An arginine on one of the target's helices is the most distinctive residue of this site: in the starting model, nanobody aromatics gather around it and an aspartate pairs with its charge. The target is a protein containing a chromosomal replication initiator DnaA C-terminal domain. Nothing here was measured in a lab; both the structures and the verdict on each mutation come from computer prediction.

Target sequence: MNDKEKELWRVIDNVIKCCAIELQNGELSITREDVLGKSRAENLVMARCMVVEQMIHAGFSITTIATVLNRTVSAVRHLSKMSYTYISTSRVYRLATAQATLLNKDVEPICI

Starting nanobody: QVQLVESGGGLVQPGGSLRLSCAASRSISNFYMEGWYRQAPGKERESVASHYSFGFTDYADSVKGRFTISRDNAKNTVYLQMNSLKPEDTAVYYCTTVNVRRRSASWGQGTQVTVSS

Numbering runs sequentially along each chain, without an antibody scheme. That arginine is target Arg94, met by binder Tyr52, Phe54, Phe56 and Asp58 from CDR2, while CDR3 reaches across to target His57, Thr101 and Leu102. Mutations are always in the binder, and each step builds on, and is compared with, the best design so far.

## Step 1: Tyr52His

Tyr52His is predicted to bind more weakly. The CDR2 tyrosine lies against target Arg94, and with histidine the complex cannot be modelled reliably. A smaller, less electron-rich ring is probably a poorer partner for arginine's flat, cationic end.

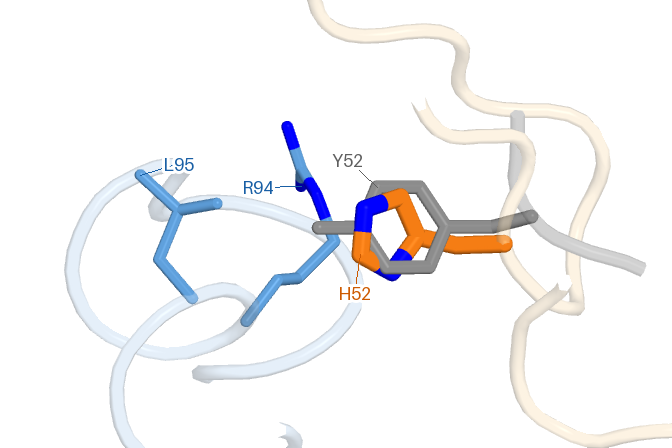
Tyr52His near target Arg94 and Leu95, with the old side chain gray, the new one orange and target residues blue. Only one of the repeated predictions is pictured each time, with dashes for its possible hydrogen bonds; the description keeps to bonds found in a majority of the models.

## Step 2: Tyr32Phe/Met33Leu

With Tyr32Phe/Met33Leu in CDR1, the modelled interface deteriorates. Tyr32 touches target Ile87, Thr97 and Ala98 and hydrogen-bonds to the Arg94 backbone; Met33 touches Ala98. Phenylalanine lacks the hydroxyl for that bond, but the variant's placement is uncertain and leucine may share the blame.

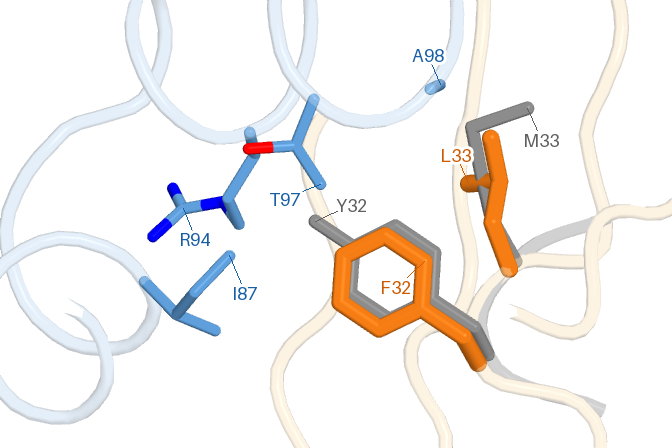
Tyr32Phe/Met33Leu beside target Ile87, Arg94, Thr97 and Ala98.

## Step 3: Tyr52Lys/Phe56His

Tyr52Lys/Phe56His is a predicted loss. Both original rings rest on target Arg94, with Phe56 also reaching Ser88. No dependable binding mode emerges, perhaps because lysine brings positive charge toward the arginine while histidine offers less nonpolar surface.

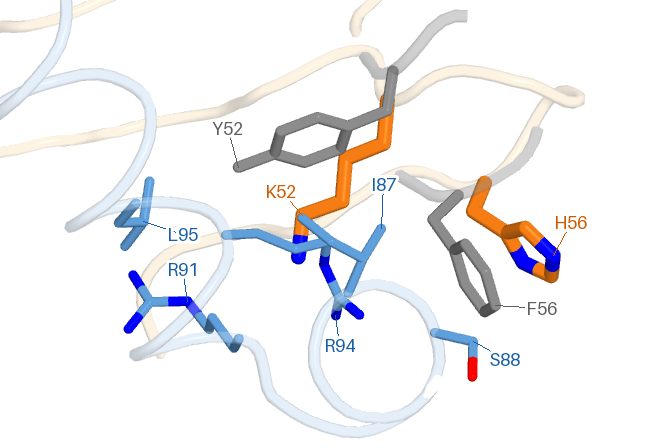
Tyr52Lys/Phe56His overlaid on the earlier pose, near target Ser88, Arg91 and Arg94.

## Step 4: Tyr52Gln/Ala105Ile

Tyr52Gln/Ala105Ile is predicted to be damaging. Glutamine removes a ring from target Arg94, and isoleucine adds bulk where CDR3's Ala105 meets target Leu102. Either could explain why the nanobody no longer docks convincingly.

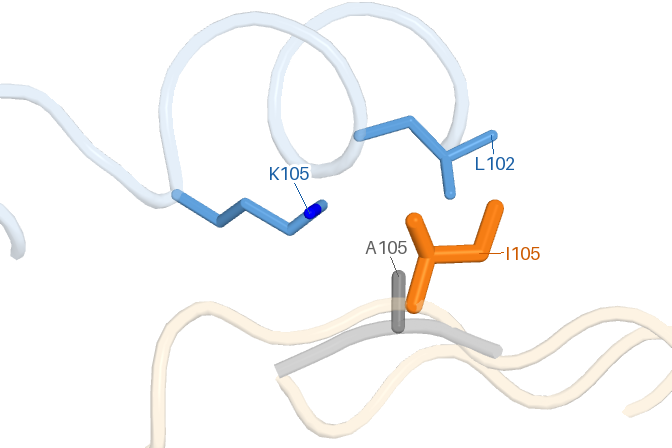
Ala105Ile overlaid on the earlier pose, by target Leu102 and Lys105.

## Step 5: Met33Trp/Ala105Gln

Met33Trp/Ala105Gln is expected to bind more weakly. The original residues touch target Ala98 and Leu102, respectively. Both replacements are larger and might crowd the helix, though the model is too uncertain to show this. The starting design remains the best so far.

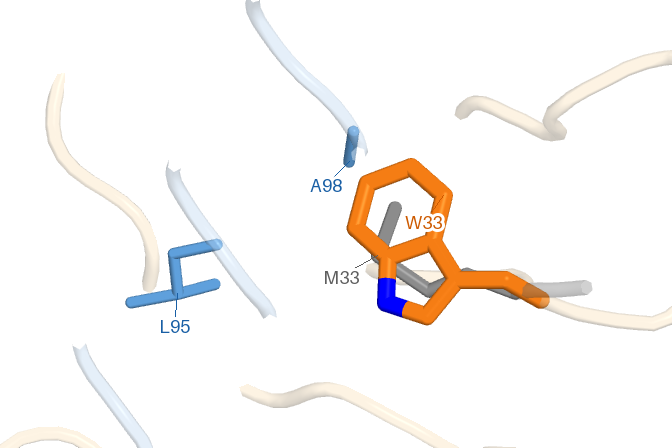
Met33Trp overlaid on the earlier pose, by target Leu95 and Ala98.

## Step 6: Glu34Val/Arg103Tyr

With Glu34Val/Arg103Tyr, the modelled interface improves, and both mutations are carried forward. Position 34 in CDR1 has no stable target contact either way. In CDR3, Tyr103 keeps the arginine's packing against target His57, Ala58 and Lys105, and trades backbone bonds to Asn104 and Val107 for packing on Asn104.

Binder Tyr37 and Val98 now reach target Leu102, and Trp107 bonds to the target Val107 backbone, while Met33 leaves Ala98. A neutral ring may suit the neighbourhood of Lys105 better than a cation, but Val34 could also contribute indirectly.

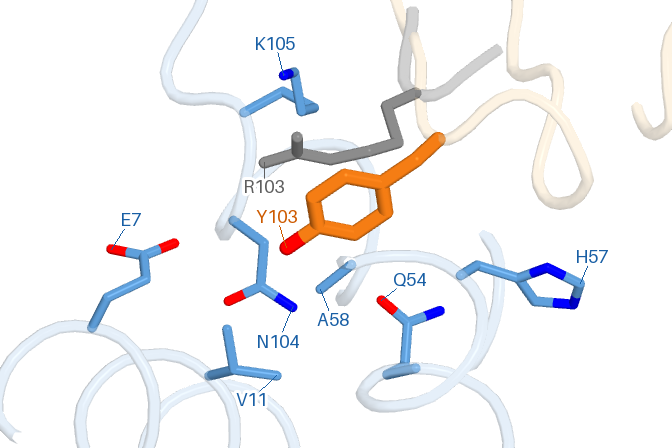
Arg103Tyr among target His57, Ala58, Asn104 and Lys105.

## Step 7: Val98Tyr/Ala105Met

Val98Tyr/Ala105Met brings a large predicted loss. In CDR3, Val98 sits against target Ala98, Thr101 and Leu102, and Ala105 also touches Leu102. Enlarging both plausibly overfills this space, and no trustworthy complex is found.

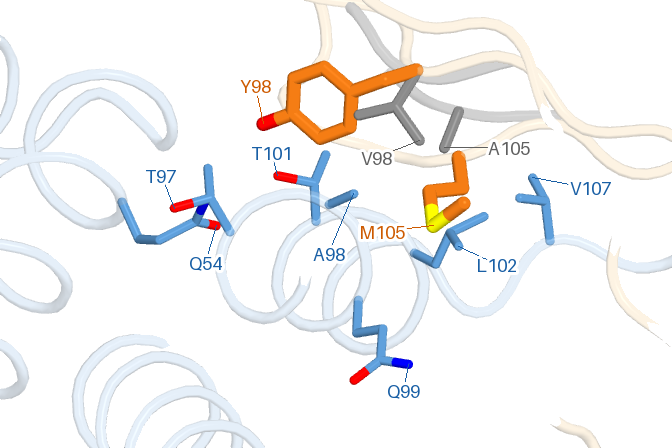
Val98Tyr/Ala105Met overlaid on the earlier pose, near target Ala98, Thr101 and Leu102.

## Step 8: Tyr103Gly/Ser104Arg

Tyr103Gly/Ser104Arg is predicted to bind much more weakly, with no clear docking position. Glycine gives up the ring lying against target His57, Ala58, Asn104 and Lys105. Binder Ser104 only grazes Thr101 and Lys105, so arginine there could add repulsion from the lysine.

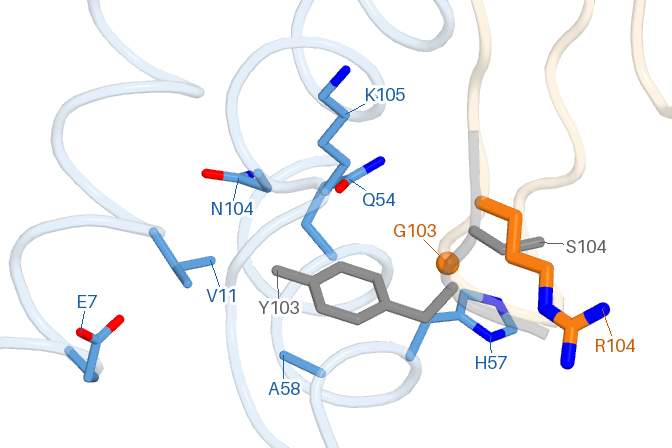
Tyr103Gly/Ser104Arg near target His57, Ala58, Asn104 and Lys105.

## Step 9: Tyr103Phe/Ala105Val

Under Tyr103Phe/Ala105Val, the modelled interface deteriorates sharply. Phenylalanine keeps the ring but drops the hydroxyl, while valine adds branching beside target Leu102. The old contacts do not explain so large an effect, and the new arrangement is unresolved.

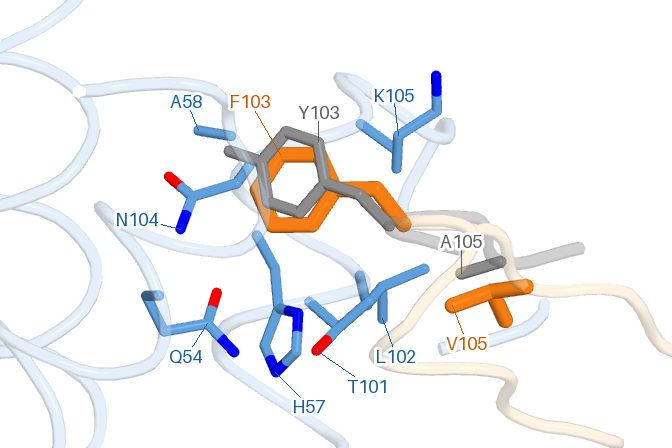
Tyr103Phe/Ala105Val near target Gln54, His57, Leu102 and Asn104.

## Step 10: Val100Leu

Val100Leu is predicted to bind much more tightly and joins the best design so far. In the preceding model, this CDR3 valine touches only target His57. Leucine also reaches Thr97 and Thr101, and its backbone hydrogen-bonds to His57.

Nearby, binder Tyr103 gains hydrogen bonds to target Gln54 and Asn104 and packing on Thr101. It loses packing on Asn104, and binder Trp107 loses its Val107 bond and Pro109 contact. The longer nonpolar side chain seems to fill the space better and help seat the loop.

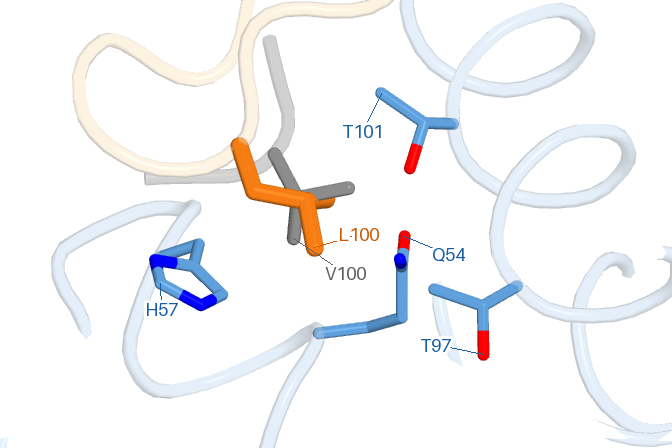
Val100Leu among target Gln54, His57, Thr97 and Thr101.

## Step 11: Tyr52Arg/Ser104Asp

Tyr52Arg/Ser104Asp is predicted to be severely damaging. Arg52 puts a positive charge close to target Arg94, where the ring used to pack, and the nanobody binds in a different orientation. Asp104 merely brushes Thr101 and forms no salt bridge with Lys105. Repulsion is a likely contributor.

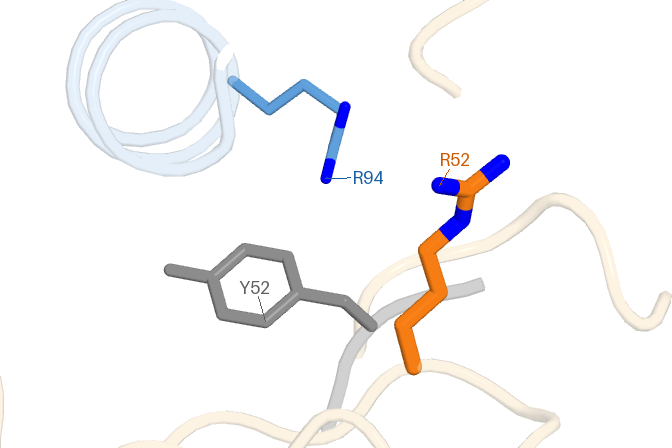
Tyr52Arg by target Arg94, with the old binder superimposed on the new pose.

## Step 12: Tyr52Pro/Tyr59Phe

Tyr52Pro/Tyr59Phe gives a predicted loss. Pro52 no longer holds target Arg94, and position 59, also in CDR2, loses its backbone hydrogen bond to Arg91. The nanobody shifts, gaining a salt bridge from Asp58 to Arg91 but breaking Tyr32's bond to Arg94. Since phenylalanine has the same backbone as tyrosine, the lost Arg91 bond probably reflects that movement.

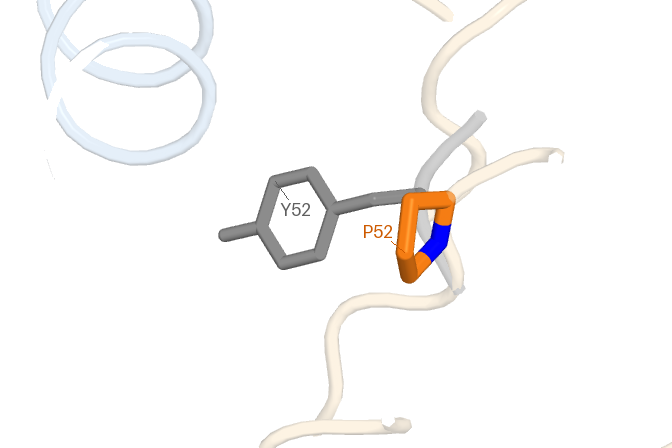
Tyr52Pro with the old binder superimposed on the new pose, and no target residue near enough to draw.

## Step 13: Tyr32Met/Val98Thr

Tyr32Met/Val98Thr is expected to weaken binding greatly. Met32 keeps none of the tyrosine's contacts, and the more polar Thr98 retains target Ala98 and Thr101 but loses Leu102. The binder slides, pulling Phe56 off Ser88 and Arg94. New contacts from Met33 to Arg94 and Leu95 apparently cannot compensate.

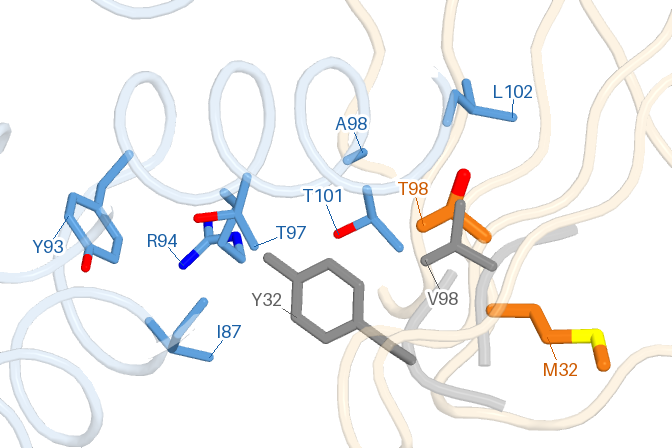
Tyr32Met/Val98Thr near target Ile87, Arg94, Ala98, Thr101 and Leu102.

## Step 14: Leu100Thr/Tyr103Glu

Leu100Thr/Tyr103Glu produces a large predicted loss and no credible complex. Both original residues cover target His57 and Thr101, with Tyr103 also bonding to Gln54 and Asn104. Smaller, more polar replacements presumably leave that surface poorly covered, whatever attraction glutamate has for Lys105.

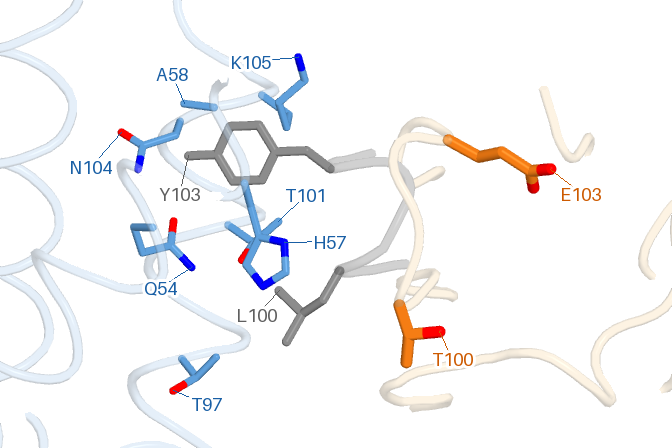
Leu100Thr/Tyr103Glu overlaid on the earlier pose, near target Gln54, His57, Thr101 and Asn104.

## Step 15: Tyr32Leu/Arg101Pro

The modelled interface deteriorates with Tyr32Leu/Arg101Pro. Leu32 only skims target Arg94 and Ala98, without the tyrosine's hydrogen bond. Position 101 has no lasting contact before or after, although proline could reshape CDR3. As the binder moves, Tyr52 and Phe56 leave Arg94, which likely outweighs new contacts such as binder Glu44's salt bridge to target Lys17.

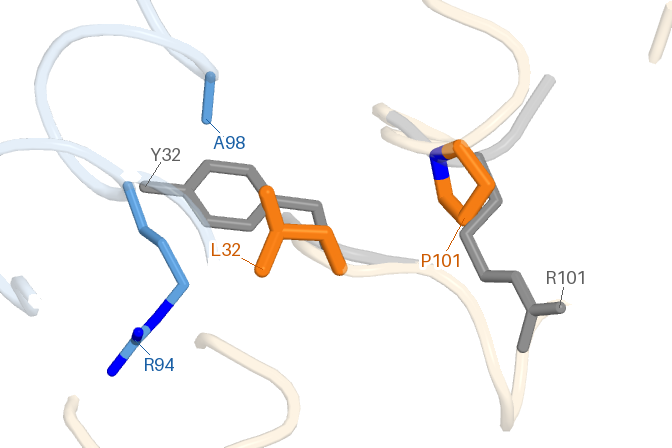
Tyr32Leu/Arg101Pro near target Arg94 and Ala98, with the old binder superimposed on the new pose.

## Step 16: Leu100Arg

Leu100Arg is predicted to bind far more weakly, and the variant cannot be placed with confidence. Leucine fits against target His57, Thr97 and Thr101. Arginine is probably too long for this space, or too costly to shield from water.

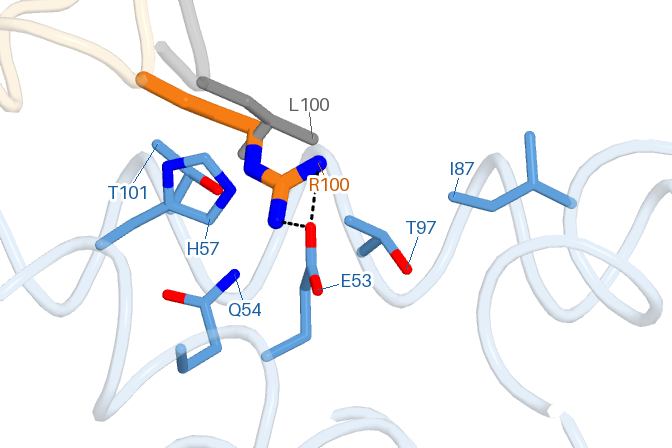
Leu100Arg among target Glu53, His57, Thr97 and Thr101.

## Step 17: Phe56Ile/Thr96Val

Phe56Ile/Thr96Val is predicted to be advantageous, and both mutations are kept. Ile56 stays on target Arg94 but releases Ser88, and Val96, at the base of CDR3, loses threonine's contact with Leu102. Meanwhile, framework Tyr94 and Trp107 gain packing on target Pro109. The local contacts do not explain the gain; a subtle reseating of the framework might.

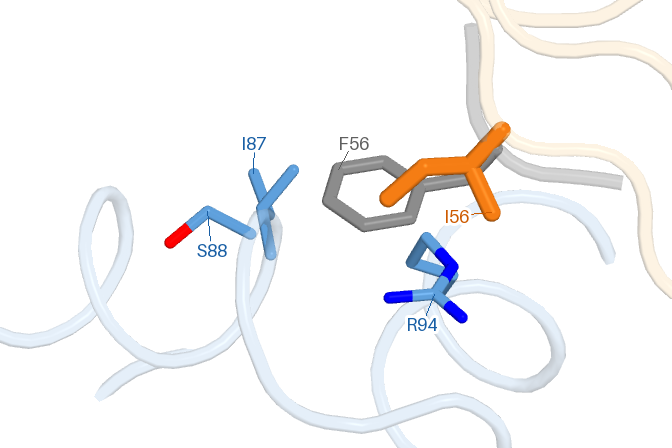
Phe56Ile beside target Ile87, Ser88 and Arg94.

## Step 18: Tyr32Arg/Tyr59His

Tyr32Arg/Tyr59His is a large predicted loss, leaving the binding mode undefined. Arginine replaces the ring nestled against target Ile87, Thr97 and Ala98 with a charge near Arg94, which seems a poor match. Tyr59 bonds to Arg91 through its backbone, so histidine's share is unclear.

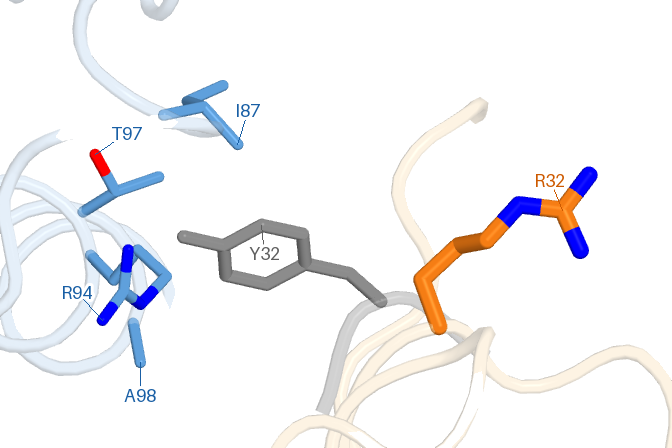
Tyr32Arg overlaid on the earlier pose, among target Ile87, Arg94, Thr97 and Ala98.

## What the target wants

The best design overall comes from step 17 and carries Glu34Val/Phe56Ile/Thr96Val/Val100Leu/Arg103Tyr. Its interface is modelled with confidence, and it is predicted to bind much more tightly than the start.

Final nanobody: QVQLVESGGGLVQPGGSLRLSCAASRSISNFYMVGWYRQAPGKERESVASHYSFGITDYADSVKGRFTISRDNAKNTVYLQMNSLKPEDTAVYYCVTVNLRRYSASWGQGTQVTVSS

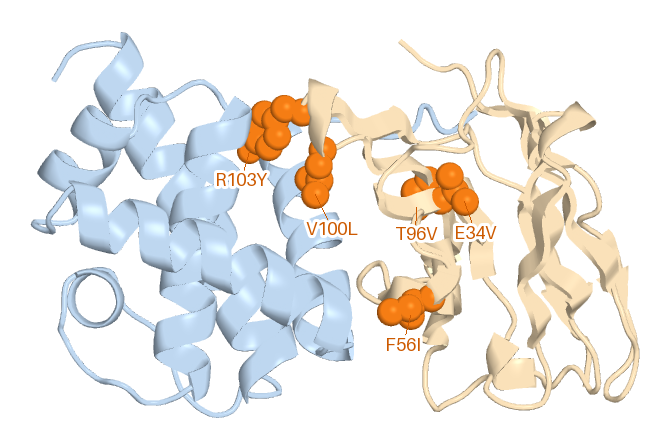
The final complex, with the target pale blue, the binder pale orange and the mutated side chains as orange spheres.

Around target Arg94, the predictions favor keeping binder Tyr52 and Phe54 for packing, Asp58 for the salt bridge, and Tyr32 for both packing and a hydrogen bond to the target backbone. Phe54 and Asp58 were never varied, and Tyr32 changed only alongside other mutations. Position 56 need not be aromatic, since isoleucine serves.

Near target His57 and Thr101, they favor a medium-sized hydrophobe at binder position 100, where leucine is the clearest single gain, and tyrosine at 103, reaching Gln54 and Asn104. Compact, nonpolar Val98 and Ala105 suit target Leu102. The framework completes the interface, with Tyr37 on Leu102, Tyr94 and Trp107 on Pro109, and Arg45 paired with target Glu108.

The predictions argue against arginine at binder position 100 and, less cleanly because the mutations came in pairs, against positive charge at 32 or 52 and extra bulk at 98 or 105.